Nanobody design against a bacterial HicB family protein

Target, a HicB family protein: MKFNVTLDRDEDGAWIVECPSIPGCVSQGQTKEEALENIKDAIAACLQVRAERGLPLTIETHQVEVVA

Starting binder, a 125-residue nanobody: QVQLVESGGGSVQAGGSLRLSCAASGSTSDILAVGWFRQAPGKEREGVAALNAVTGKPYYANSVKGRFTVSLDNAKNTVYLQMNSLKPEDTALYYCAAGVGFNFNYFRPSAYDYWGQGTQVTVSA

Here is the predicted structure of the unmutated complex.
Amino acid sequence: MKFNVTLDRDEDGAWIVECPSIPGCVSQGQTKEEALENIKDAIAACLQVRAERGLPLTIETHQVEVVA
Amino acid sequence: QVQLVESGGGSVQAGGSLRLSCAASGSTSDILAVGWFRQAPGKEREGVAALNAVTGKPYYANSVKGRFTVSLDNAKNTVYLQMNSLKPEDTALYYCAAGVGFNFNYFRPSAYDYWGQGTQVTVSA
Repeated sequence: MKFNVTLDRDEDGAWIVECPSIPGCVSQGQTKEEALENIKDAIAACLQVRAERGLPLTIETHQVEVVA
Repeated sequence: QVQLVESGGGSVQAGGSLRLSCAASGSTSDILAVGWFRQAPGKEREGVAALNAVTGKPYYANSVKGRFTVSLDNAKNTVYLQMNSLKPEDTALYYCAAGVGFNFNYFRPSAYDYWGQGTQVTVSA
């Protein structure tokens, strides 16, 4: 399966990575590469727990156009 | 509710080893992440090691890689931190933490919902 993730830096310079289609799914790394690798482990855990709890594996995500 | 109790702290000479234990009780099936933090006097609390309790994958701060090992005994609901090749700069109060949310930002205290009282580790030169 493929997932979109977001990357951002925190105030201490660490990379924070989130998976928007999985509520609360967050990880981190000292580099982008580490963060992208680590979010895979977080996603695997979240999918397993959601399946065990009888929840949908993901939530809907959509694109919307905004006039800036 | 989750309760965490650390043990295994003590004094050791540089180069020595200690094994810390973190016994969890209560709603332990809700735990998704476990972290070890430490705080030396006059310094900020820092993440040391962590474990994704669902996948079993461990994570380490650069300062302890190759020296510390985190592991989990599911039958005893206990997480261990094996600390080898200890250095004086490892002297700190060590905390076990448990997270029940999907926040796997392992080295941020805000990722964790429950904390132990801490166990002291002292490494003399």

Numbering runs sequentially along each chain, not by an antibody scheme. All structures and binding effects here are computed rather than measured.

The site spans a helical face of the target, from E37 to R53, the neighboring strand V26 to Q28, and the loop I22 to C25. At the start, the binder's CDR2 gathers around target D41, CDR3 runs along the strand and reaches target D10 and D12, and L32 of CDR1 rests on target V49. Every mutation is made in the binder, on the running best.

Step 1. Summary line: Y to L at position 59 and predicted binding to the target. Direction: downward. In CDR2, Y59 packs on target N38 and hydrogen-bonds to D41. Leucine has neither the ring nor the hydroxyl, which may explain the loss, though the variant gives no reliable pose to inspect. The starting design stays.

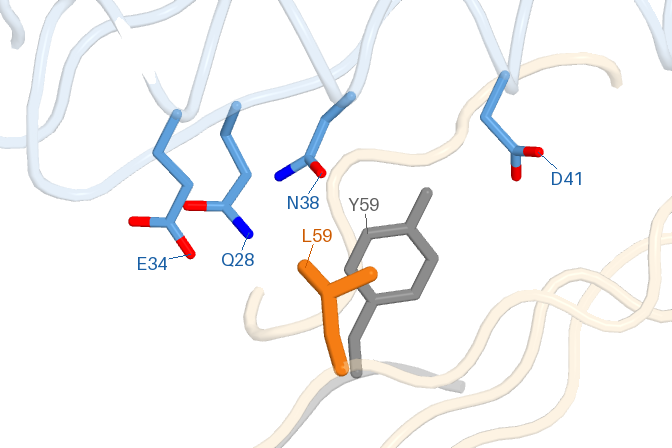
Y59L near target N38 and D41, with the old side chain gray, the new one orange and target residues blue. Dashes in these pictures mark polar contacts in a single prediction; the text counts only contacts that most of the models share.

Step 2. Predicted affinity after F to D at position 104 and R to K at position 108 stands far below that of the running best. In CDR3, F104 covers target A42 and A45 while its backbone bonds to V26 and S27; R108 forms salt bridges with target D10 and D12. The variant cannot be placed with confidence. A carboxylate on a nonpolar patch is a plausible cause, but the mutations are not separated. Both are dropped.

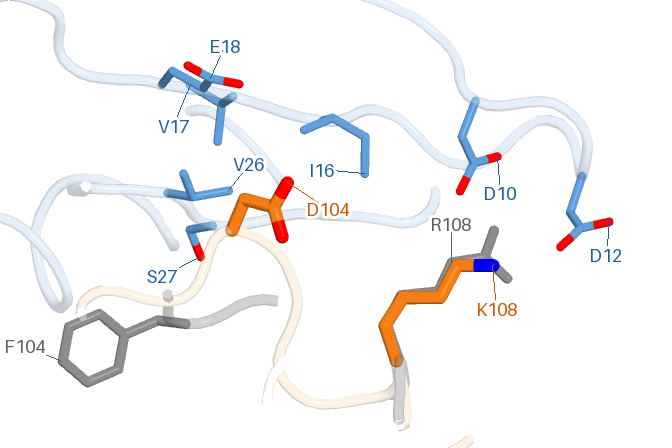
F104D and R108K, laid onto the earlier design's pose, with target D10, D12, V26 and S27.

Step 3. Scoring N to R at position 105 suggests much better binding to the target. N105, in CDR3, only packs on target Q28. Arginine lies across target I16, V26, S27 and Q28, hydrogen-bonds to Q28 and forms a salt bridge with D10. Its long stem and charged tip appear to suit a strand surface with an acid beyond it. Binder F102 also gains contact with target I22, and binder N103 with V26. R105 is carried forward.

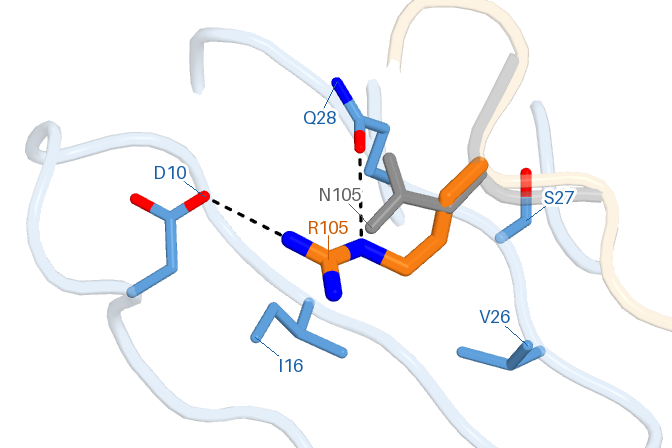
N105R with target D10, I16 and Q28.

Step 4. If N to H at position 52 and N to S at position 103 are made, the binder is expected to bind the target much worse. N52, in CDR2, hydrogen-bonds to the side chain and backbone of target D41, and N103, in CDR3, rests on target V26. No dependable pose emerges. A bulkier ring may not fit where the small amide does, but either mutation could be responsible. Neither is kept.

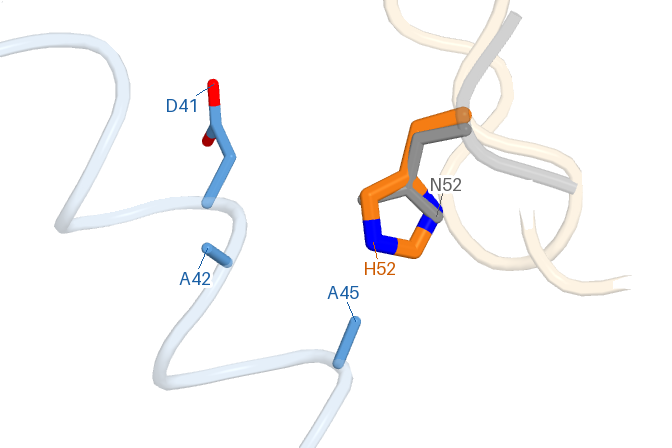
N52H with target D41, A42 and A45.

Step 5. Summary line: R to I at position 105 and predicted binding. Direction: downward. Isoleucine still packs on target I16 and V26 to Q28, but the D10 salt bridge and Q28 hydrogen bond disappear, as does the bridge from binder R108 to target D12. Packing alone seems to supply only part of what arginine offers. R105 stays.

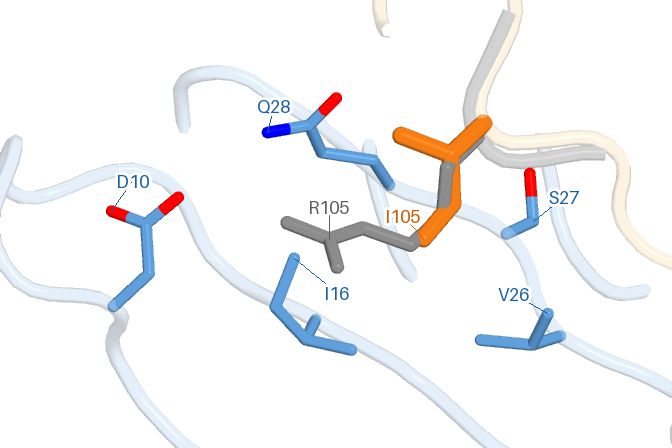
R105I with target D10, I16 and Q28.

Step 6. Modelled affinity after K to R at position 57 and F to Y at position 102 stands above that of the running best. In CDR2, R57 keeps lysine's packing on target D41 and adds a hydrogen bond to N38. In CDR3, Y102 retains the backbone pairing with target V26, trades contact with V49 for C25, and hydrogen-bonds to R50. Either new bond could help, and this step cannot divide the credit. Both mutations are carried forward.

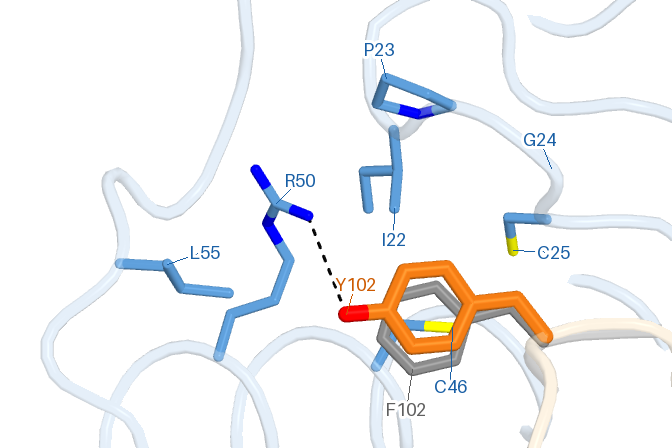
F102Y with target I22, C25, C46 and R50.

Step 7. Scoring R to G at position 57 suggests essentially unchanged binding to the target. Glycine gives up the hydrogen bond to target N38 and only grazes D41. The arginine side chain therefore seems to add little, which points toward Y102 as the source of the previous gain. The running best keeps R57.

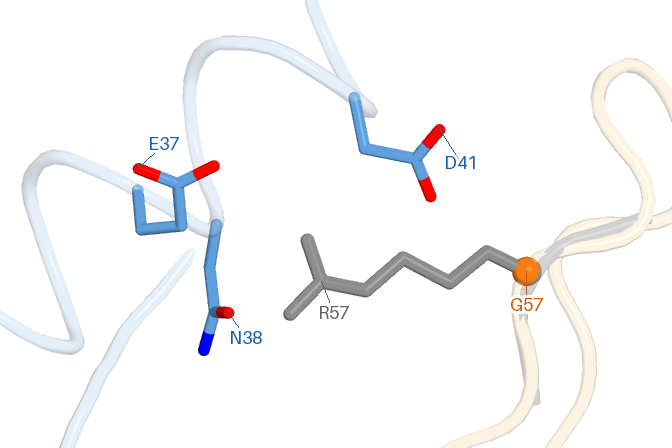
R57G with target E37, N38 and D41.

Step 8. With T to N at position 55 and Y to Q at position 59, the binder is predicted to bind much worse. T55, in CDR2, hydrogen-bonds to target D41 and packs on D41 and A45; asparagine hardly reaches D41. Q59 bonds to target N38 in place of D41, and binder N52 loses its packing and backbone bond there. Binder R57 swaps its N38 bond for a salt bridge with D41, which apparently cannot replace the neutral donors. Both mutations are discarded.

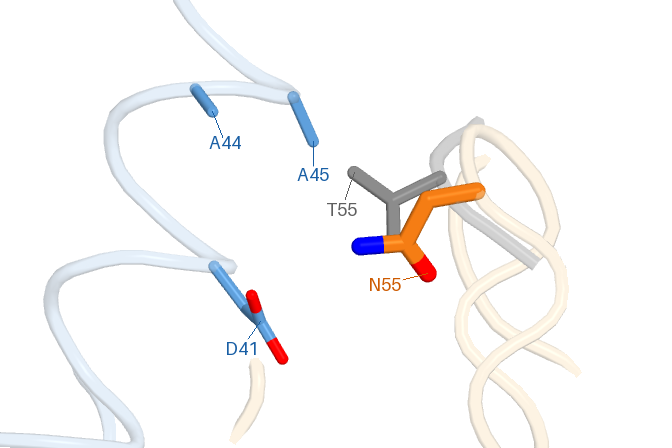
T55N with target D41, A44 and A45.

Step 9. Summary line: R to L at position 57, Y to T at position 106, and predicted binding. Direction: steeply downward. R57 contacts target N38 and D41, while Y106, in CDR3, has no lasting target contact. The variant's pose is uncertain, and the old contacts do not explain the drop, since glycine is tolerated at 57. Leucine may suit that polar spot poorly, or the ring at 106 may support the loop. Neither mutation is kept.

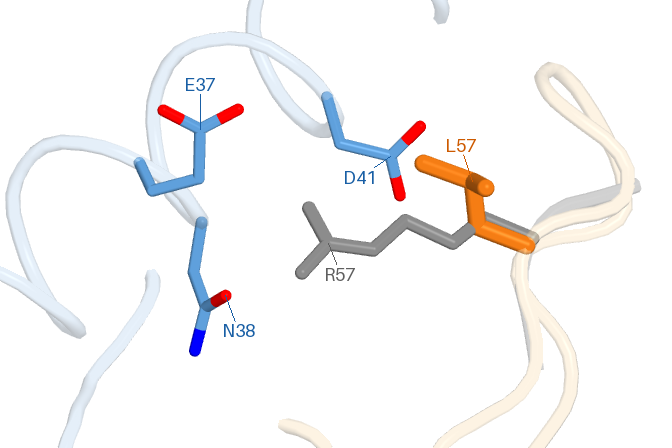
R57L, laid onto the earlier design's pose, with target E37, N38 and D41.

Step 10. Computed affinity after T to W at position 55 and F to M at position 104 stands far below that of the running best. Both original residues pack on target A45, and no trustworthy pose results without them. Tryptophan may crowd the helix and forfeit threonine's bond to D41, while flexible methionine may cover the alanines less well than a flat ring. The effects cannot be separated, and both are dropped.

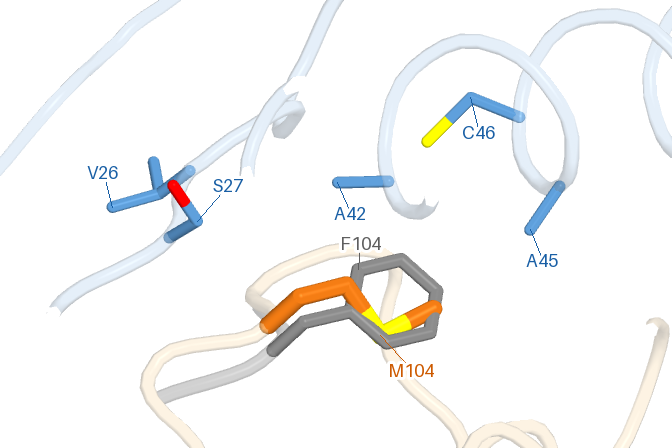
F104M with target V26, A42 and A45.

Step 11. Scoring D to S at position 30 and Y to R at position 102 suggests much poorer binding. In CDR1, serine loses the salt bridge that D30 makes with target R53. R102 keeps the V26 backbone pairing and bonds to the backbone of target P23, but brings positive charge close to R50. Binder L32 also leaves target V49. Both mutations make the binder more positive beside target arginines, a likely penalty. Neither is kept.

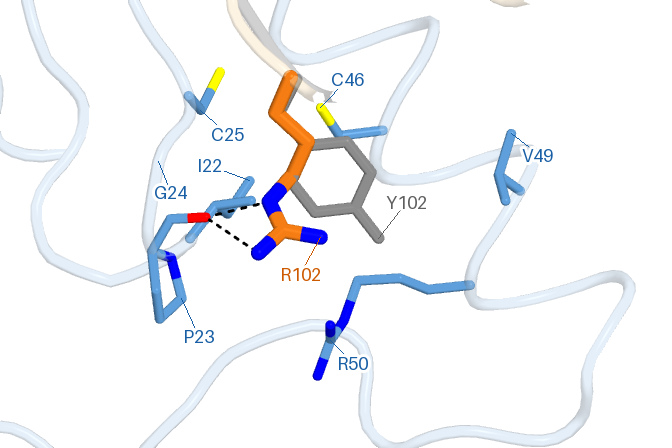
Y102R with target P23, C46 and R50.

Step 12. If V to H at position 54 and Y to S at position 59 are made, the binder is expected to bind much worse. V54, in CDR2, sits on target A45, Q48 and V49, a mostly nonpolar patch that may not suit histidine. Serine is probably too short to reach D41 as Y59 does. With no credible pose, both readings are tentative. The running best is unchanged.

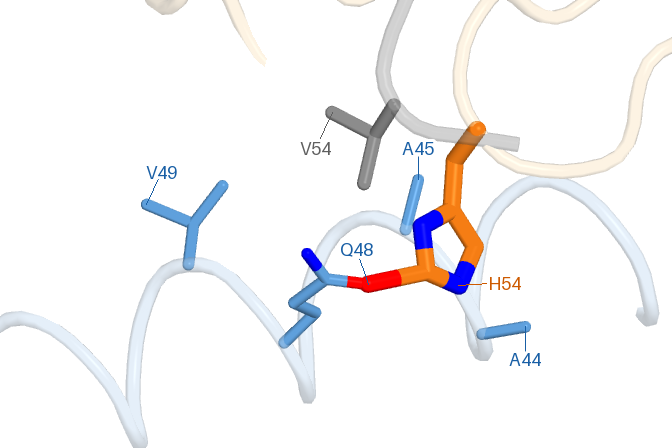
V54H with target A45, Q48 and V49.

Step 13. Summary line: V to M at position 34, Y to F at position 102, and predicted binding. Direction: downward. Position 34, in CDR1, makes no steady target contact with either residue. F102 regains target V49 but loses C25 and the hydrogen bond to R50. The missing hydroxyl is the visible explanation, though an indirect effect of M34 remains possible. Both are dropped.

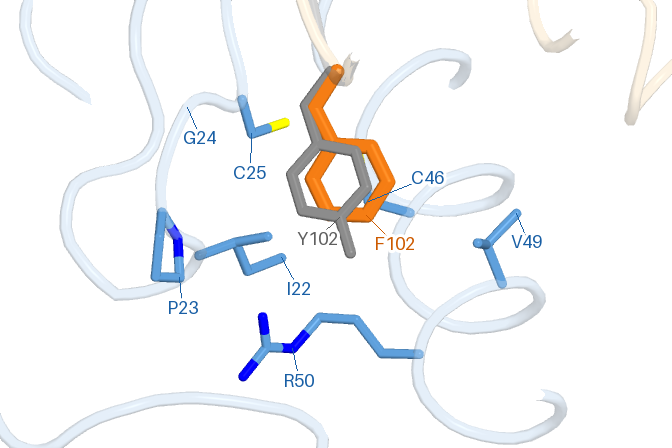
Y102F with target C25, V49 and R50.

Step 14. Predicted affinity after R to S at position 105 stands below that of the running best. Serine touches only target Q28, giving up the D10 salt bridge and the remaining packing. Binder N103 leaves target V26, and binder R108 gains I16 but loses D12. Reach and charge both seem useful here, and R105 stays.

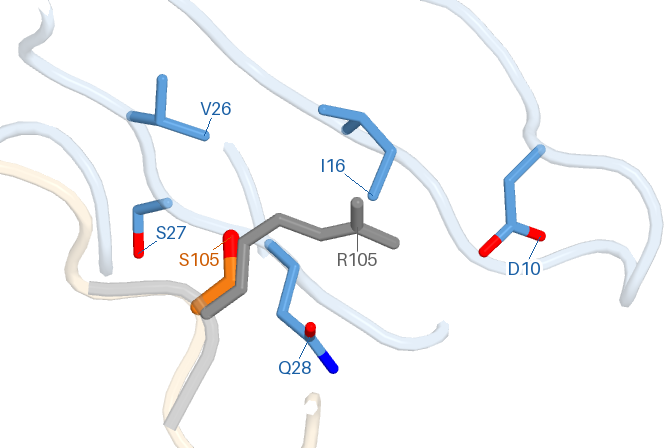
R105S with target D10, I16 and Q28.

Step 15. Scoring N to G at position 52 and N to K at position 103 suggests much poorer binding. Glycine removes the amide that bonds to target D41, and lysine puts a charge where N103 meets nonpolar target V26. The model finds no convincing pose. As in step 4, these positions change together, so neither can be singled out. Both asparagines stay.

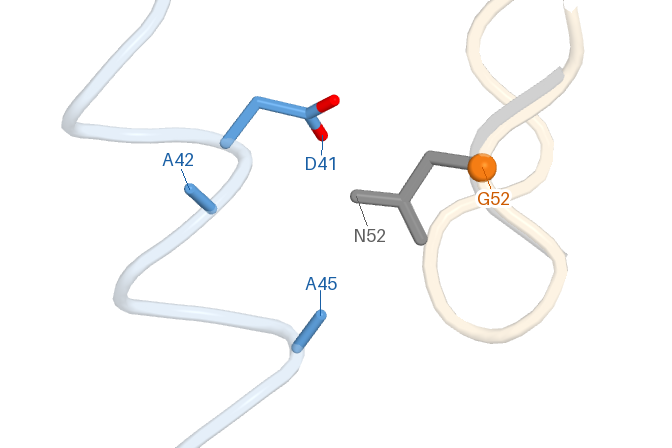
N52G, laid onto the earlier design's pose, with target D41, A42 and A45.

Step 16. With Y to F at position 106 and R to L at position 108, the binder is predicted to bind better. Neither new CDR3 residue holds a steady target contact, and the salt bridges from R108 to target D10 and D12 are gone. The contacts do not explain the gain, although those bridges are evidently dispensable here. Both mutations are carried forward.

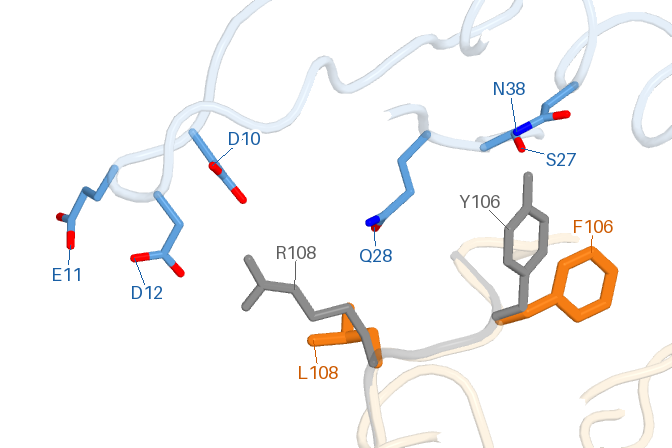
R108L and Y106F with target D10, D12, Q28 and N38.

Step 17. Summary line: V to I at position 54, Y to G at position 102, and predicted binding. Direction: steeply downward. I54 touches the same target residues as valine. G102 keeps the backbone pairing with target V26 but loses the R50 bond and all packing on I22, G24, C25, C46 and R50. The vacated ring site is the likelier cause, though it is not isolated. Neither is kept.

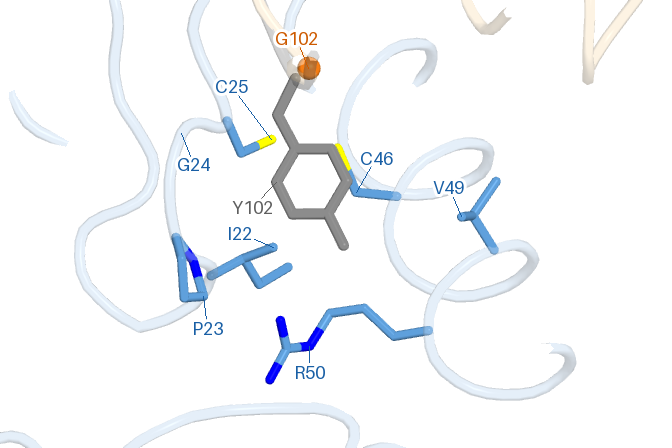
Y102G with target I22, C46 and R50.

Step 18. Modelled affinity after Y to F at position 102 and R to L at position 105 stands far below that of the running best. F102 loses the R50 bond, contact with target I22 and C25, and this time the V26 backbone pairing. L105 packs on target V26 to Q28 but loses I16, the D10 bridge and the Q28 bond. Binder F104 also loses its backbone bond to target S27, suggesting that the pair loosens CDR3 from the strand. Both are dropped.

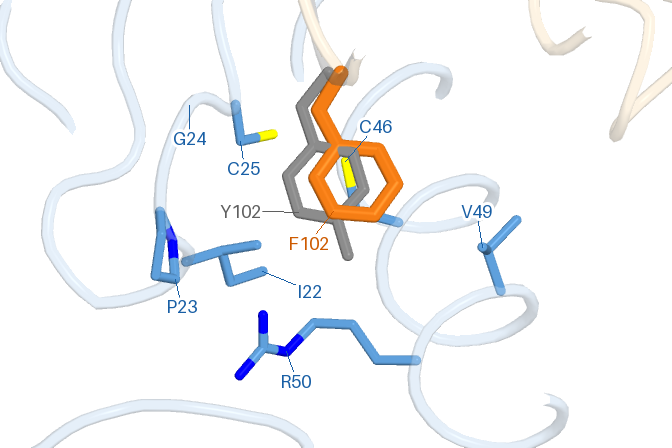
Y102F with target I22, C46 and R50.

Step 19. Scoring R to G at position 57 and Y to F at position 102 suggests poorer binding. G57 again loses the bond to target N38, and F102 the bond to R50, while binder T55 gains contact with target A44. Because glycine alone is about neutral in step 7, the loss probably comes from removing the tyrosine hydroxyl. Neither mutation is kept.

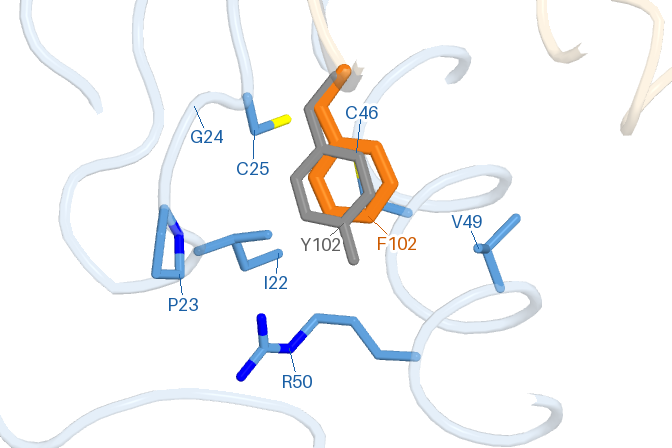
Y102F with target C25, V49 and R50.

The best design overall comes from step 16 and carries R57, Y102, R105, F106 and L108. Its modelled interface is confident, and it is predicted to bind far better than the start.

Final binder: QVQLVESGGGSVQAGGSLRLSCAASGSTSDILAVGWFRQAPGKEREGVAALNAVTGRPYYANSVKGRFTVSLDNAKNTVYLQMNSLKPEDTALYYCAAGVGYNFRFFLPSAYDYWGQGTQVTVSA

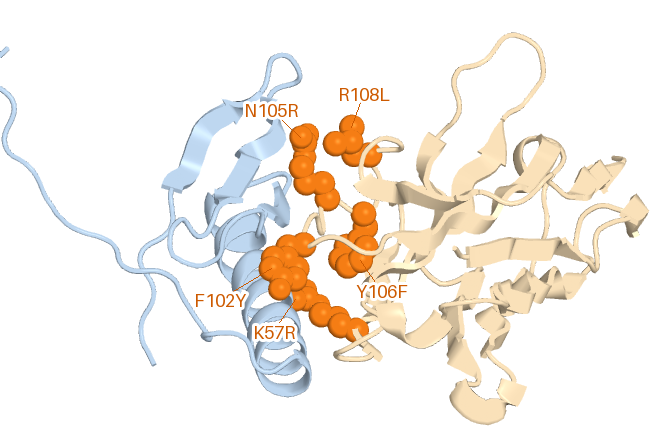
The whole final complex, target pale blue and binder pale orange, with side chains that differ from the start as orange spheres.

The predictions favor a CDR3 that pairs its backbone with target V26 and S27. Binder position 105 has the clearest preference: arginine, long enough to cover the strand and charged to meet target D10. Position 102 favors tyrosine, with its ring against target I22, C25 and C46 and its hydroxyl available to R50. In CDR2, the predictions favor neutral hydrogen-bond donors around target D41, namely N52, T55 and Y59. They also favor keeping F104 and V54 on the nonpolar helical face, N103 on target V26 and D30 opposite target R53, although of these seven residues only Y59 is tested alone. Position 57 tolerates glycine, and F106 with L108 is favored as a pair for reasons the contacts leave open.

The predictions argue against short or purely nonpolar residues at 105 and against losing the ring or hydroxyl at 59 or 102. On evidence from paired mutations, they also disfavor positive charge near target R50, an acid over A42 and A45, and bulkier residues at 52 and 55 beside D41.